A nanobody against a Streptomyces DUF317 domain

The binder covered a patch of β-strands and adjoining loops on a DUF317 domain-containing protein from Streptomyces. Aliphatic and aromatic side chains lined the strands, while the loops carried charges of both signs. All structures and binding effects described here were predicted by computation, and none was measured in a laboratory.

Target sequence, possibly one domain of the protein: MTVELSSAGFRTTTERLRLHDWLLGPGQATEVIDAFPAANGDFHFIVDDRADTHIASADGRFYLGHFPAGRPGAEREGWVLAVTGTARTPGYKIVFDPDTPARLVARTVSEVLATAERL

Starting nanobody: QVQLQESGGGLVQAGGSLRLSCAASGSMARSILTDWDRQAPGKQRELVATIIFVELTIYADSVKGRFTISRDNAKNTVYLQMNSLKPEDTAVYYCNALRIGRSEPRNQYWGQGTQVTVSS

The predicted pose of the binder on its target:
Amino acid sequence: MTVELSSAGFRTTTERLRLHDWLLGPGQATEVIDAFPAANGDFHFIVDDRADTHIASADGRFYLGHFPAGRPGAEREGWVLAVTGTARTPGYKIVFDPDTPARLVARTVSEVLATAERL
Amino acid sequence: QVQLQESGGGLVQAGGSLRLSCAASGSMARSILTDWDRQAPGKQRELVATIIFVELTIYADSVKGRFTISRDNAKNTVYLQMNSLKPEDTAVYYCNALRIGRSEPRNQYWGQGTQVTVSS
Repeated sequence: MTVELSSAGFRTTTERLRLHDWLLGPGQATEVIDAFPAANGDFHFIVDDRADTHIASADGRFYLGHFPAGRPGAEREGWVLAVTGTARTPGYKIVFDPDTPARLVARTVSEVLATAERL
Repeated sequence: QVQLQESGGGLVQAGGSLRLSCAASGSMARSILTDWDRQAPGKQRELVATIIFVELTIYADSVKGRFTISRDNAKNTVYLQMNSLKPEDTAVYYCNALRIGRSEPRNQYWGQGTQVTVSS
């Protein structure tokens, strides 16, 4: 156990957690867009006639959809991330509520992209 | 240029089933996703189901558990299996596709629609 002694006062790990409001703010959708590599042809960005944004890898295995007003018919789906599987490994899907802080979506995207680069 | 053609609509009693087909004239390999939408008279068009690539599916809450979207790459066709149909499912059903890698200003393509009528 580490005890902090300072003129600013003493706080334990438990006290810091009680002061945490757990909220990160909404952020901006551009934080998510910026997680993708700049204009190198690996990803396609498309805005459809509903003004929703669709991002797909050129190889057809990665997808991210952004639905600012929620997906029609499923209004709690603000972002949808999907990766197709292979014969040996199943694919997966992650759905984010519209109120999910953009930085969390962006970090998830960055983690997935980092894993694909190692392959 | 891809052209989409829906088929499989018709008249069916409540509780029945239909399978809609959305056939593409070109390869579906470049399609990011295919949607099924529907529009009842006097109502706004609503999204029913989405298939992303080959296997990822997304459904409107009103059809979850009753409808299944699927894709057959060998036939360049996307299907919508509709079970436990209700009169509220009566509508014109449209497929549309969003394609990867085109430099064109619009990458979204629509079919002509197929009528589904569910009688009580």

Residues are numbered sequentially along each chain, not by an antibody scheme. In the starting design, the binder's CDR1 and CDR2 gathered around the target's Tyr63, CDR3 lay over the target's His44, Ile46 and His54, and the binder's Asp35 and Asp37 paired with the target's Arg50. Each variant was made from the best design so far and compared with it, and its changes were carried forward only where stated.

The first variant, Tyr59Asp in CDR2, left predicted affinity about the same. The tyrosine had only grazed the target's Ala74, and the aspartate made no lasting contact, so there was apparently little to lose.

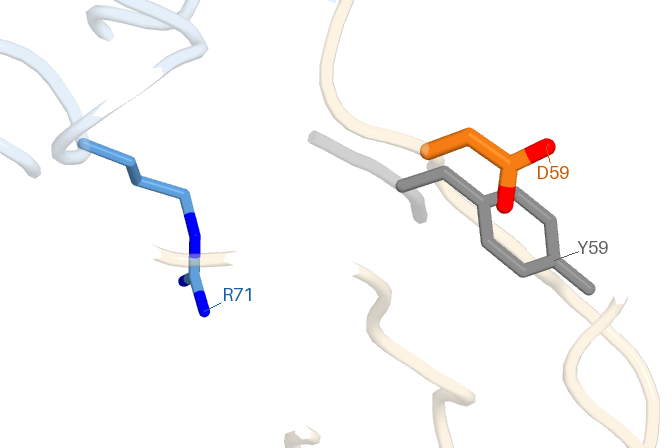
Tyr59Asp near the target's Arg71, with the old side chain gray, the new one orange and target residues blue. In every panel, a dashed line is a polar contact in that particular model; the text counts only contacts that most of the models share.

Phe53Asn in CDR2, together with Leu98Tyr in CDR3, gave a poorer predicted binder. Phe53 had packed against the target's Gly60, Phe62, Tyr63 and Thr84, and Leu98 against its Ile46 and His54. The variant could not be placed reliably on the target. Lost nonpolar surface at 53 or added bulk at 98 could have been responsible.

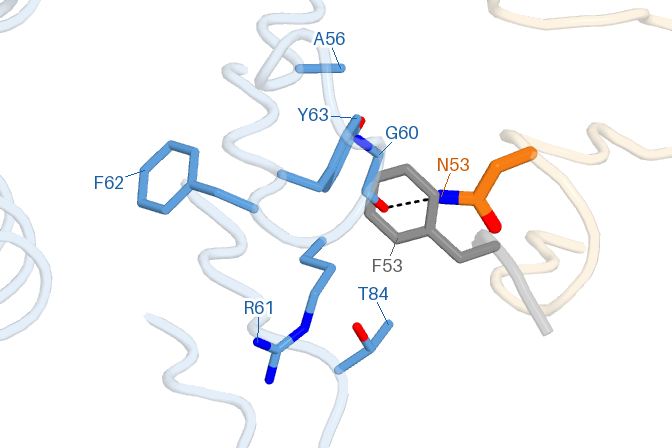
Phe53Asn beside the target's Gly60, Phe62, Tyr63 and Thr84.

With Asn107Phe in CDR3, the modelled interaction grew weaker. The asparagine had rested on the target's Ile46. A phenyl ring might seem a natural partner for isoleucine, but no dependable binding arrangement emerged, perhaps because the loop could not accommodate it.

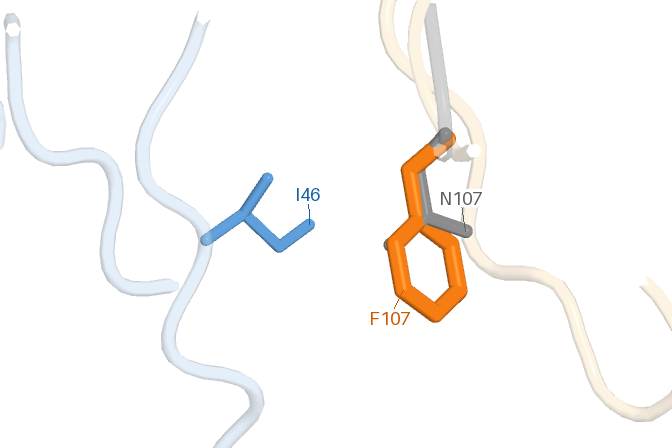
Asn107Phe beside the target's Ile46.

Arg99Gly, also in CDR3, made little difference to predicted affinity. The arginine had merely brushed the target's Ile46, and the glycine had no regular partner. The salt bridge from the binder's Asp35 to the target's Arg50 disappeared without evident cost.

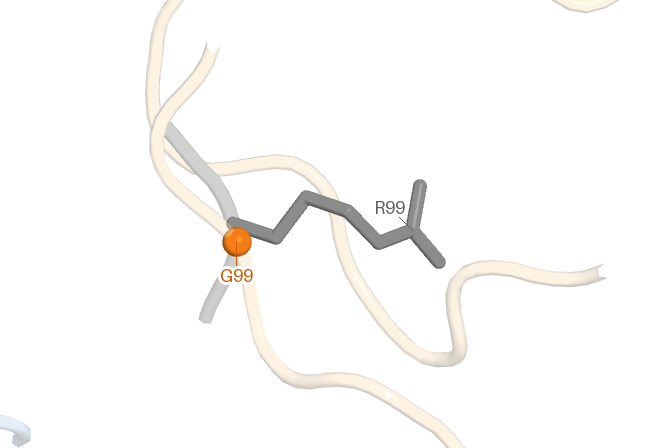
Arg99Gly, with no target residue close enough to be drawn.

The modelled interface improved with Phe53Leu in CDR2, and the change was kept. Leucine retained the packing on the target's Tyr63 and Thr84 but gave up Gly60 and Phe62. Elsewhere, the binder's Asp35 gained a salt bridge to the target's Arg71, while Leu98 reached the target's Asp48 and Ile100 its Ala58. Some CDR2 contacts with the target's Val80, Ala82 and Lys93 were lost. The smaller side chain may have let the binder settle more favorably as a whole.

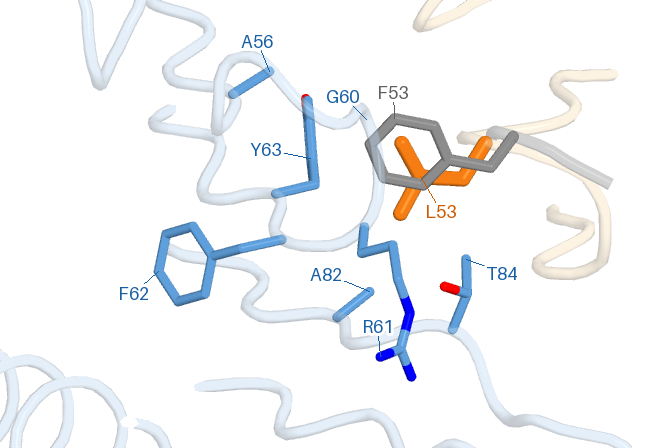
Phe53Leu among the target's Gly60, Phe62, Tyr63 and Thr84.

Arg99Val in CDR3 produced a better predicted binder, which became the best design so far. Valine, like arginine, hardly met the target's Ile46, so the contacts did not explain the gain. Removal of the charge alone seemed insufficient, since glycine had not helped.

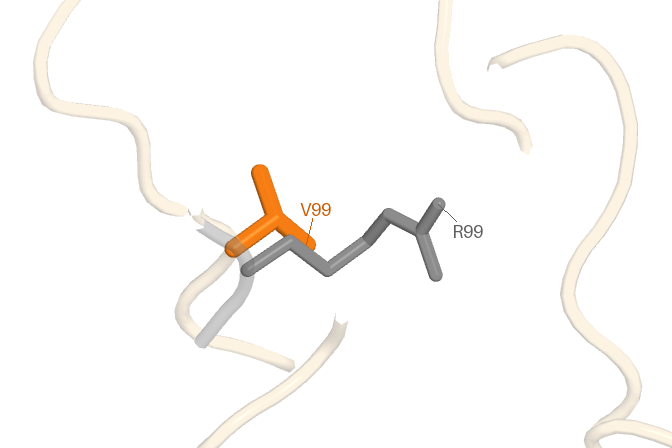
Arg99Val, with no target residue near enough to appear.

Predicted affinity fell with Leu33Tyr in CDR1. The leucine had by now only skimmed the target's His54, Tyr63 and Arg71, whereas tyrosine packed on its His54, Tyr63 and Phe67 and hydrogen-bonded to Arg71. New hydrogen bonds also formed elsewhere, although the binder's framework Leu47 left the target's Arg50. The richer contacts did not account for the decline; the ring may have been too large for the site.

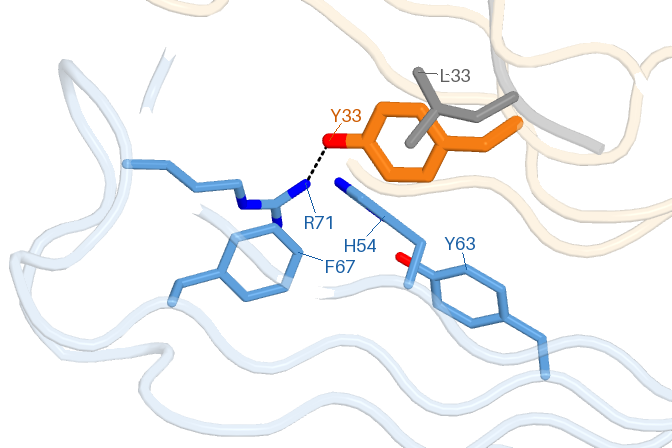
Leu33Tyr among the target's His54, Tyr63, Phe67 and Arg71.

Thr50Phe in CDR2 made the modelled interaction far weaker. Threonine had lain just within reach of the target's Arg71, and phenylalanine packed against both that residue and Phe67. Despite gains elsewhere, the binder's Leu47 lost the target's Arg50, and its Lys64 lost a hydrogen bond to the backbone of the target's Gly73. As at position 33, a ring near Arg71 may have pushed neighboring parts of the interface out of place.

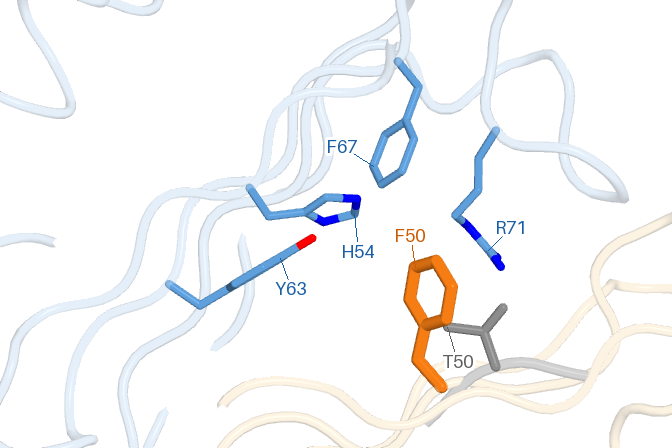
Thr50Phe beside the target's Phe67 and Arg71.

The Val99Tyr variant in CDR3 was about as good a predicted binder as its parent. Both side chains scarcely touched the target's Ile46, and the binder's Gln108 gained packing on the target's Asp48. This peripheral position evidently had room for a ring but drew no benefit from it.

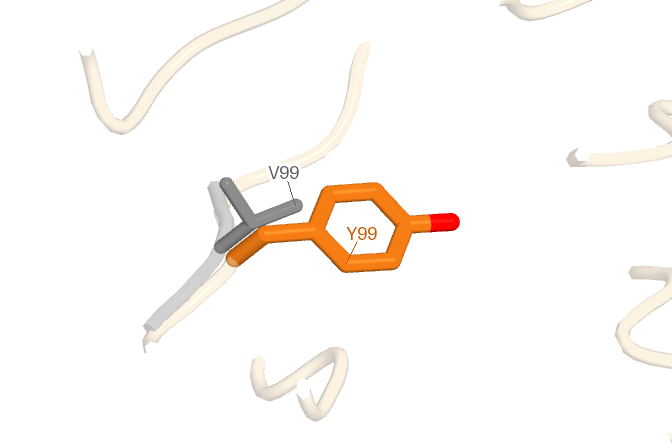
Val99Tyr, with no target residue in drawing range.

When Ile32Thr was introduced in CDR1, the modelled interface deteriorated. Isoleucine had packed on the target's Ala56, and threonine met both Ala56 and Tyr63. Both side chains are β-branched, so the likely cost was the smaller nonpolar surface and a hydroxyl group in hydrophobic surroundings.

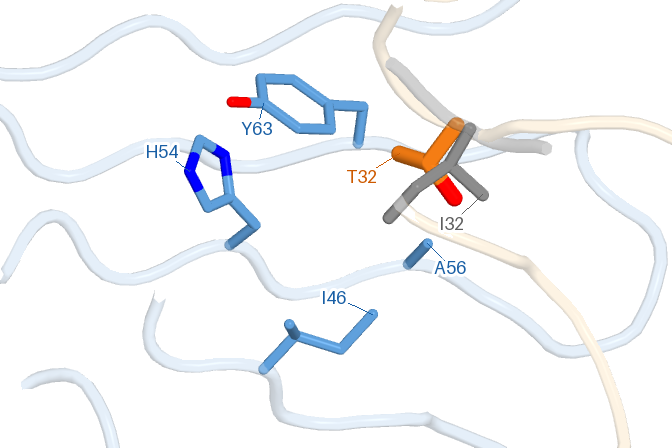
Ile32Thr near the target's Ile46, Ala56 and Tyr63.

Leu53Val in CDR2 left the modelled interaction essentially unchanged. Leucine had packed on the target's Tyr63, Ala82 and Thr84, while the shorter valine only grazed its Gly60 and Tyr63. Leucine's advantage over phenylalanine therefore probably owed more to shedding the ring than to any particular contact.

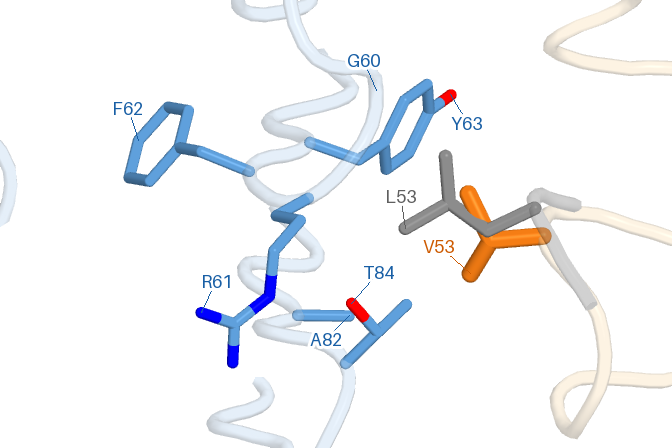
Leu53Val near the target's Gly60, Tyr63, Ala82 and Thr84.

Combining Tyr59Ser in CDR2 with Ile100Ser in CDR3 lowered predicted affinity. Position 59 stayed at the fringe of the target's Pro72 and Gly73, and Ser100 still lay against its His44. The binder's Ile32 gained the target's Ile46, while Leu53 lost the target's Ala82. Because position 59 had tolerated aspartate, the reduced nonpolar cover on His44 was the likelier cause, though it was not tested alone.

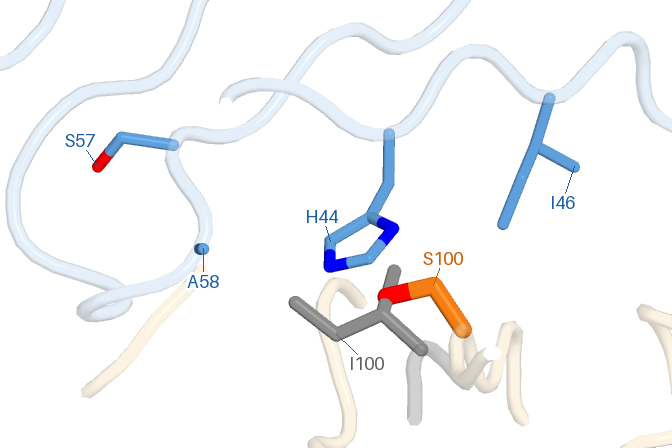
Ile100Ser near the target's His44, Ile46 and Ala58.

Predicted affinity held steady with Leu53Ile in CDR2. Isoleucine packed on the target's Gly60 and Tyr63, giving up Ala82 and Thr84, and the binder's neighboring Val54 moved onto the target's Tyr63 and Ala82. The loop seemed able to share this packing among its aliphatic residues.

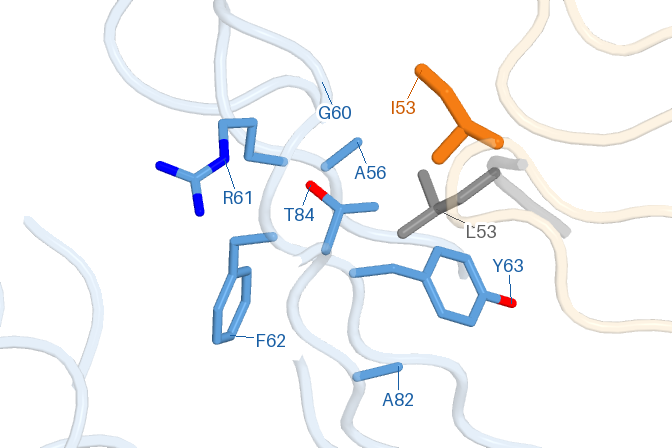
Leu53Ile among the target's Gly60, Tyr63, Ala82 and Thr84.

Leu98Val in CDR3 gave neither a better nor a poorer predicted binder. Valine preserved the packing on the target's Ile46 and His54 but fell short of Asp48, which the binder's Gln108 took up. A smaller hydrophobic residue apparently sufficed.

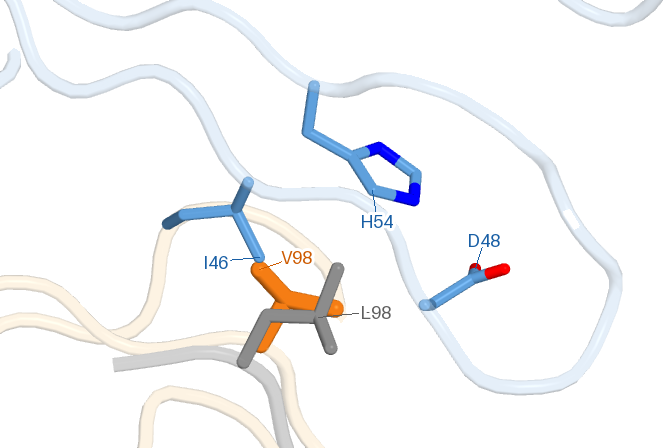
Leu98Val beside the target's Ile46, Asp48 and His54.

Gln108Arg in CDR3 caused a steep fall in predicted affinity. Glutamine had hydrogen-bonded to the backbone of the target's Asp49, and with arginine the binder no longer found a convincing position. The target's Asp48 and Asp49 might seem to invite a positive charge, but the longer side chain may have spoiled the hydrogen bond geometry or been repelled by the target's Arg50.

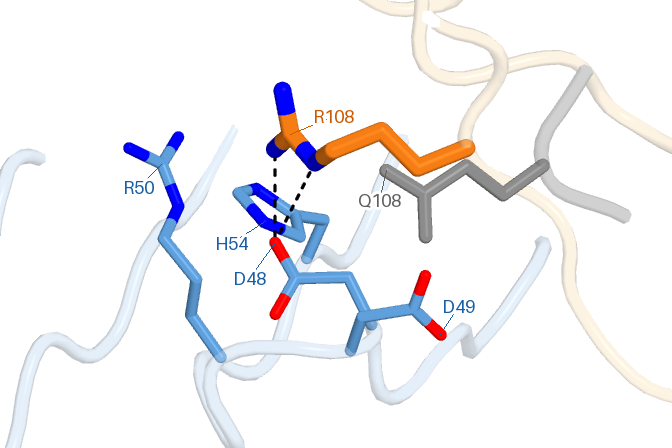
Gln108Arg near the target's Asp48, Asp49, Arg50 and His54.

The modelled interface deteriorated sharply with Asp35Ser in CDR1. Aspartate had formed a salt bridge with the target's Arg71, whereas the short, neutral serine held no consistent contact. The binder shifted, losing packing on the target's Arg50, Ala82 and Lys93 and bringing its own Arg45 close to the like-charged Arg50. The carboxylate had probably anchored its orientation.

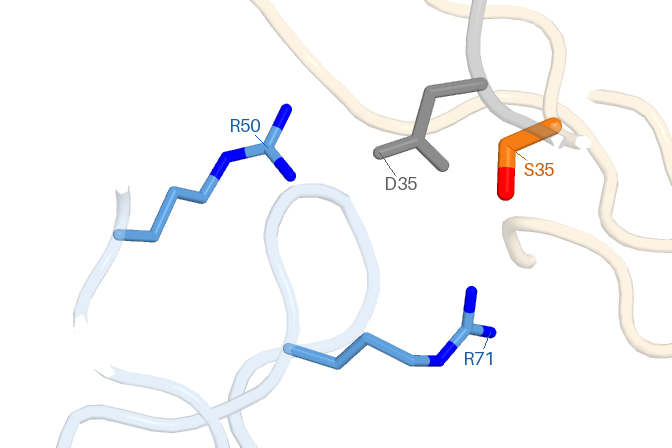
Asp35Ser near the target's Arg50 and Arg71.

Leu56Phe in CDR2 and Asn107Gly in CDR3 together made the modelled interaction stronger, and both were kept. Leucine had packed on the target's Lys93, and phenylalanine spread across its Ala82, Tyr92 and Lys93, a surface suited to a broad nonpolar ring. Glycine, like the asparagine just before it, made only glancing contact with the target's Ile46, but may have relaxed the loop, as the binder's adjacent Arg106 now packed on the target's His44. The binder's Leu33 and Leu53 also gained the target's Tyr63 and Val83, respectively. The credit could not be divided between the changes.

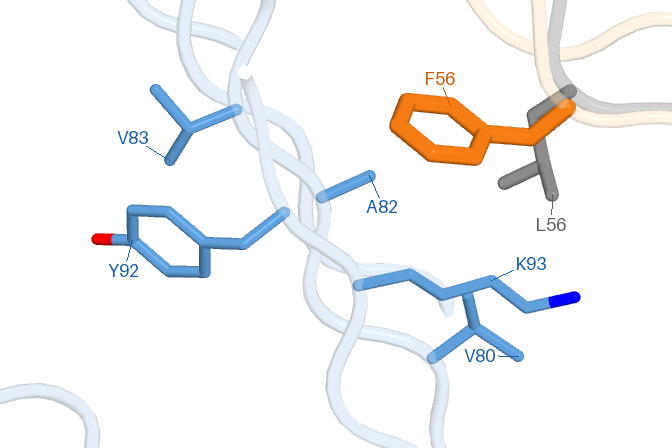
Leu56Phe beside the target's Ala82, Tyr92 and Lys93.

Pairing Leu33Tyr in CDR1 with Arg106Leu in CDR3 yielded a poorer predicted binder. Tyrosine again hydrogen-bonded to the target's Arg71, and it extended leucine's packing on Tyr63 to His54, Phe67 and Arg71. Leu106 kept the arginine's packing on the target's His44 and Ile46 but lost its hydrogen bonds to His44 and the Phe45 backbone. The binder's Arg30 also lost its bond to the backbone of the target's Ala58. Since Leu33Tyr had been unfavorable alone, the cost of Arg106Leu remained uncertain.

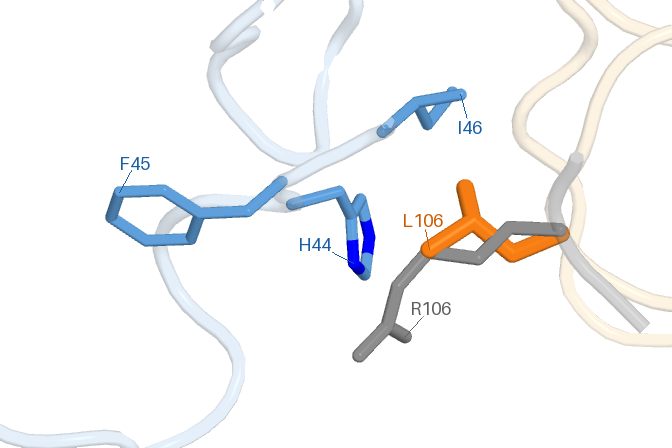
Arg106Leu beside the target's His44, Phe45 and Ile46.

The best design overall carried Phe53Leu, Leu56Phe, Arg99Val and Asn107Gly. It was a far better predicted binder than the starting nanobody, and its interface was modelled with confidence.

Final nanobody: QVQLQESGGGLVQAGGSLRLSCAASGSMARSILTDWDRQAPGKQRELVATIILVEFTIYADSVKGRFTISRDNAKNTVYLQMNSLKPEDTAVYYCNALVIGRSEPRGQYWGQGTQVTVSS

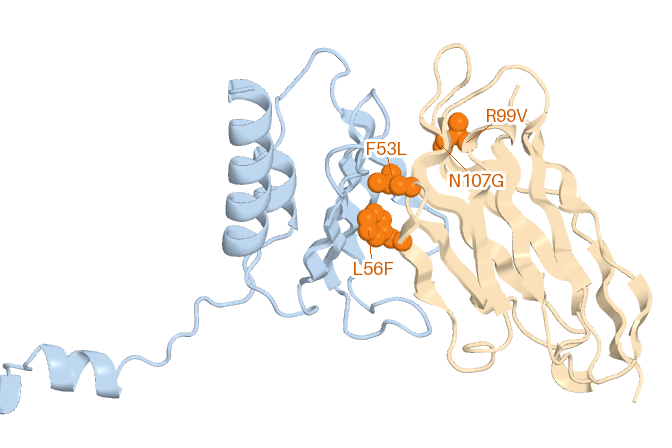
The final complex, with the target pale blue, the binder pale orange and the side chains that differ from the start as orange spheres.

Against this target, the predictions favored aliphatic packing on the strands, held by well-placed polar groups. Binder positions 32, 33, 52 and 53 surrounded the target's Tyr63, with leucine, isoleucine and valine all serving at 53. Leucine or valine at 98 covered the target's Ile46 and His54, and Ile100 covered its His44. The polar anchors were the binder's Asp35, paired with the target's Arg71, and its Gln108, bonded to the target's Asp49; the binder's Arg30 and Arg106 added backbone hydrogen bonds of untested individual value. Phenylalanine at 56, over the target's Tyr92 and Lys93, was favored in combination with glycine at 107, and valine or tyrosine did best at the outlying position 99. The predictions disfavored aromatic rings at 33, 50 and 107, threonine at 32, loss of the carboxylate at 35 and arginine at 108, and they did not reward extra contacts for their own sake.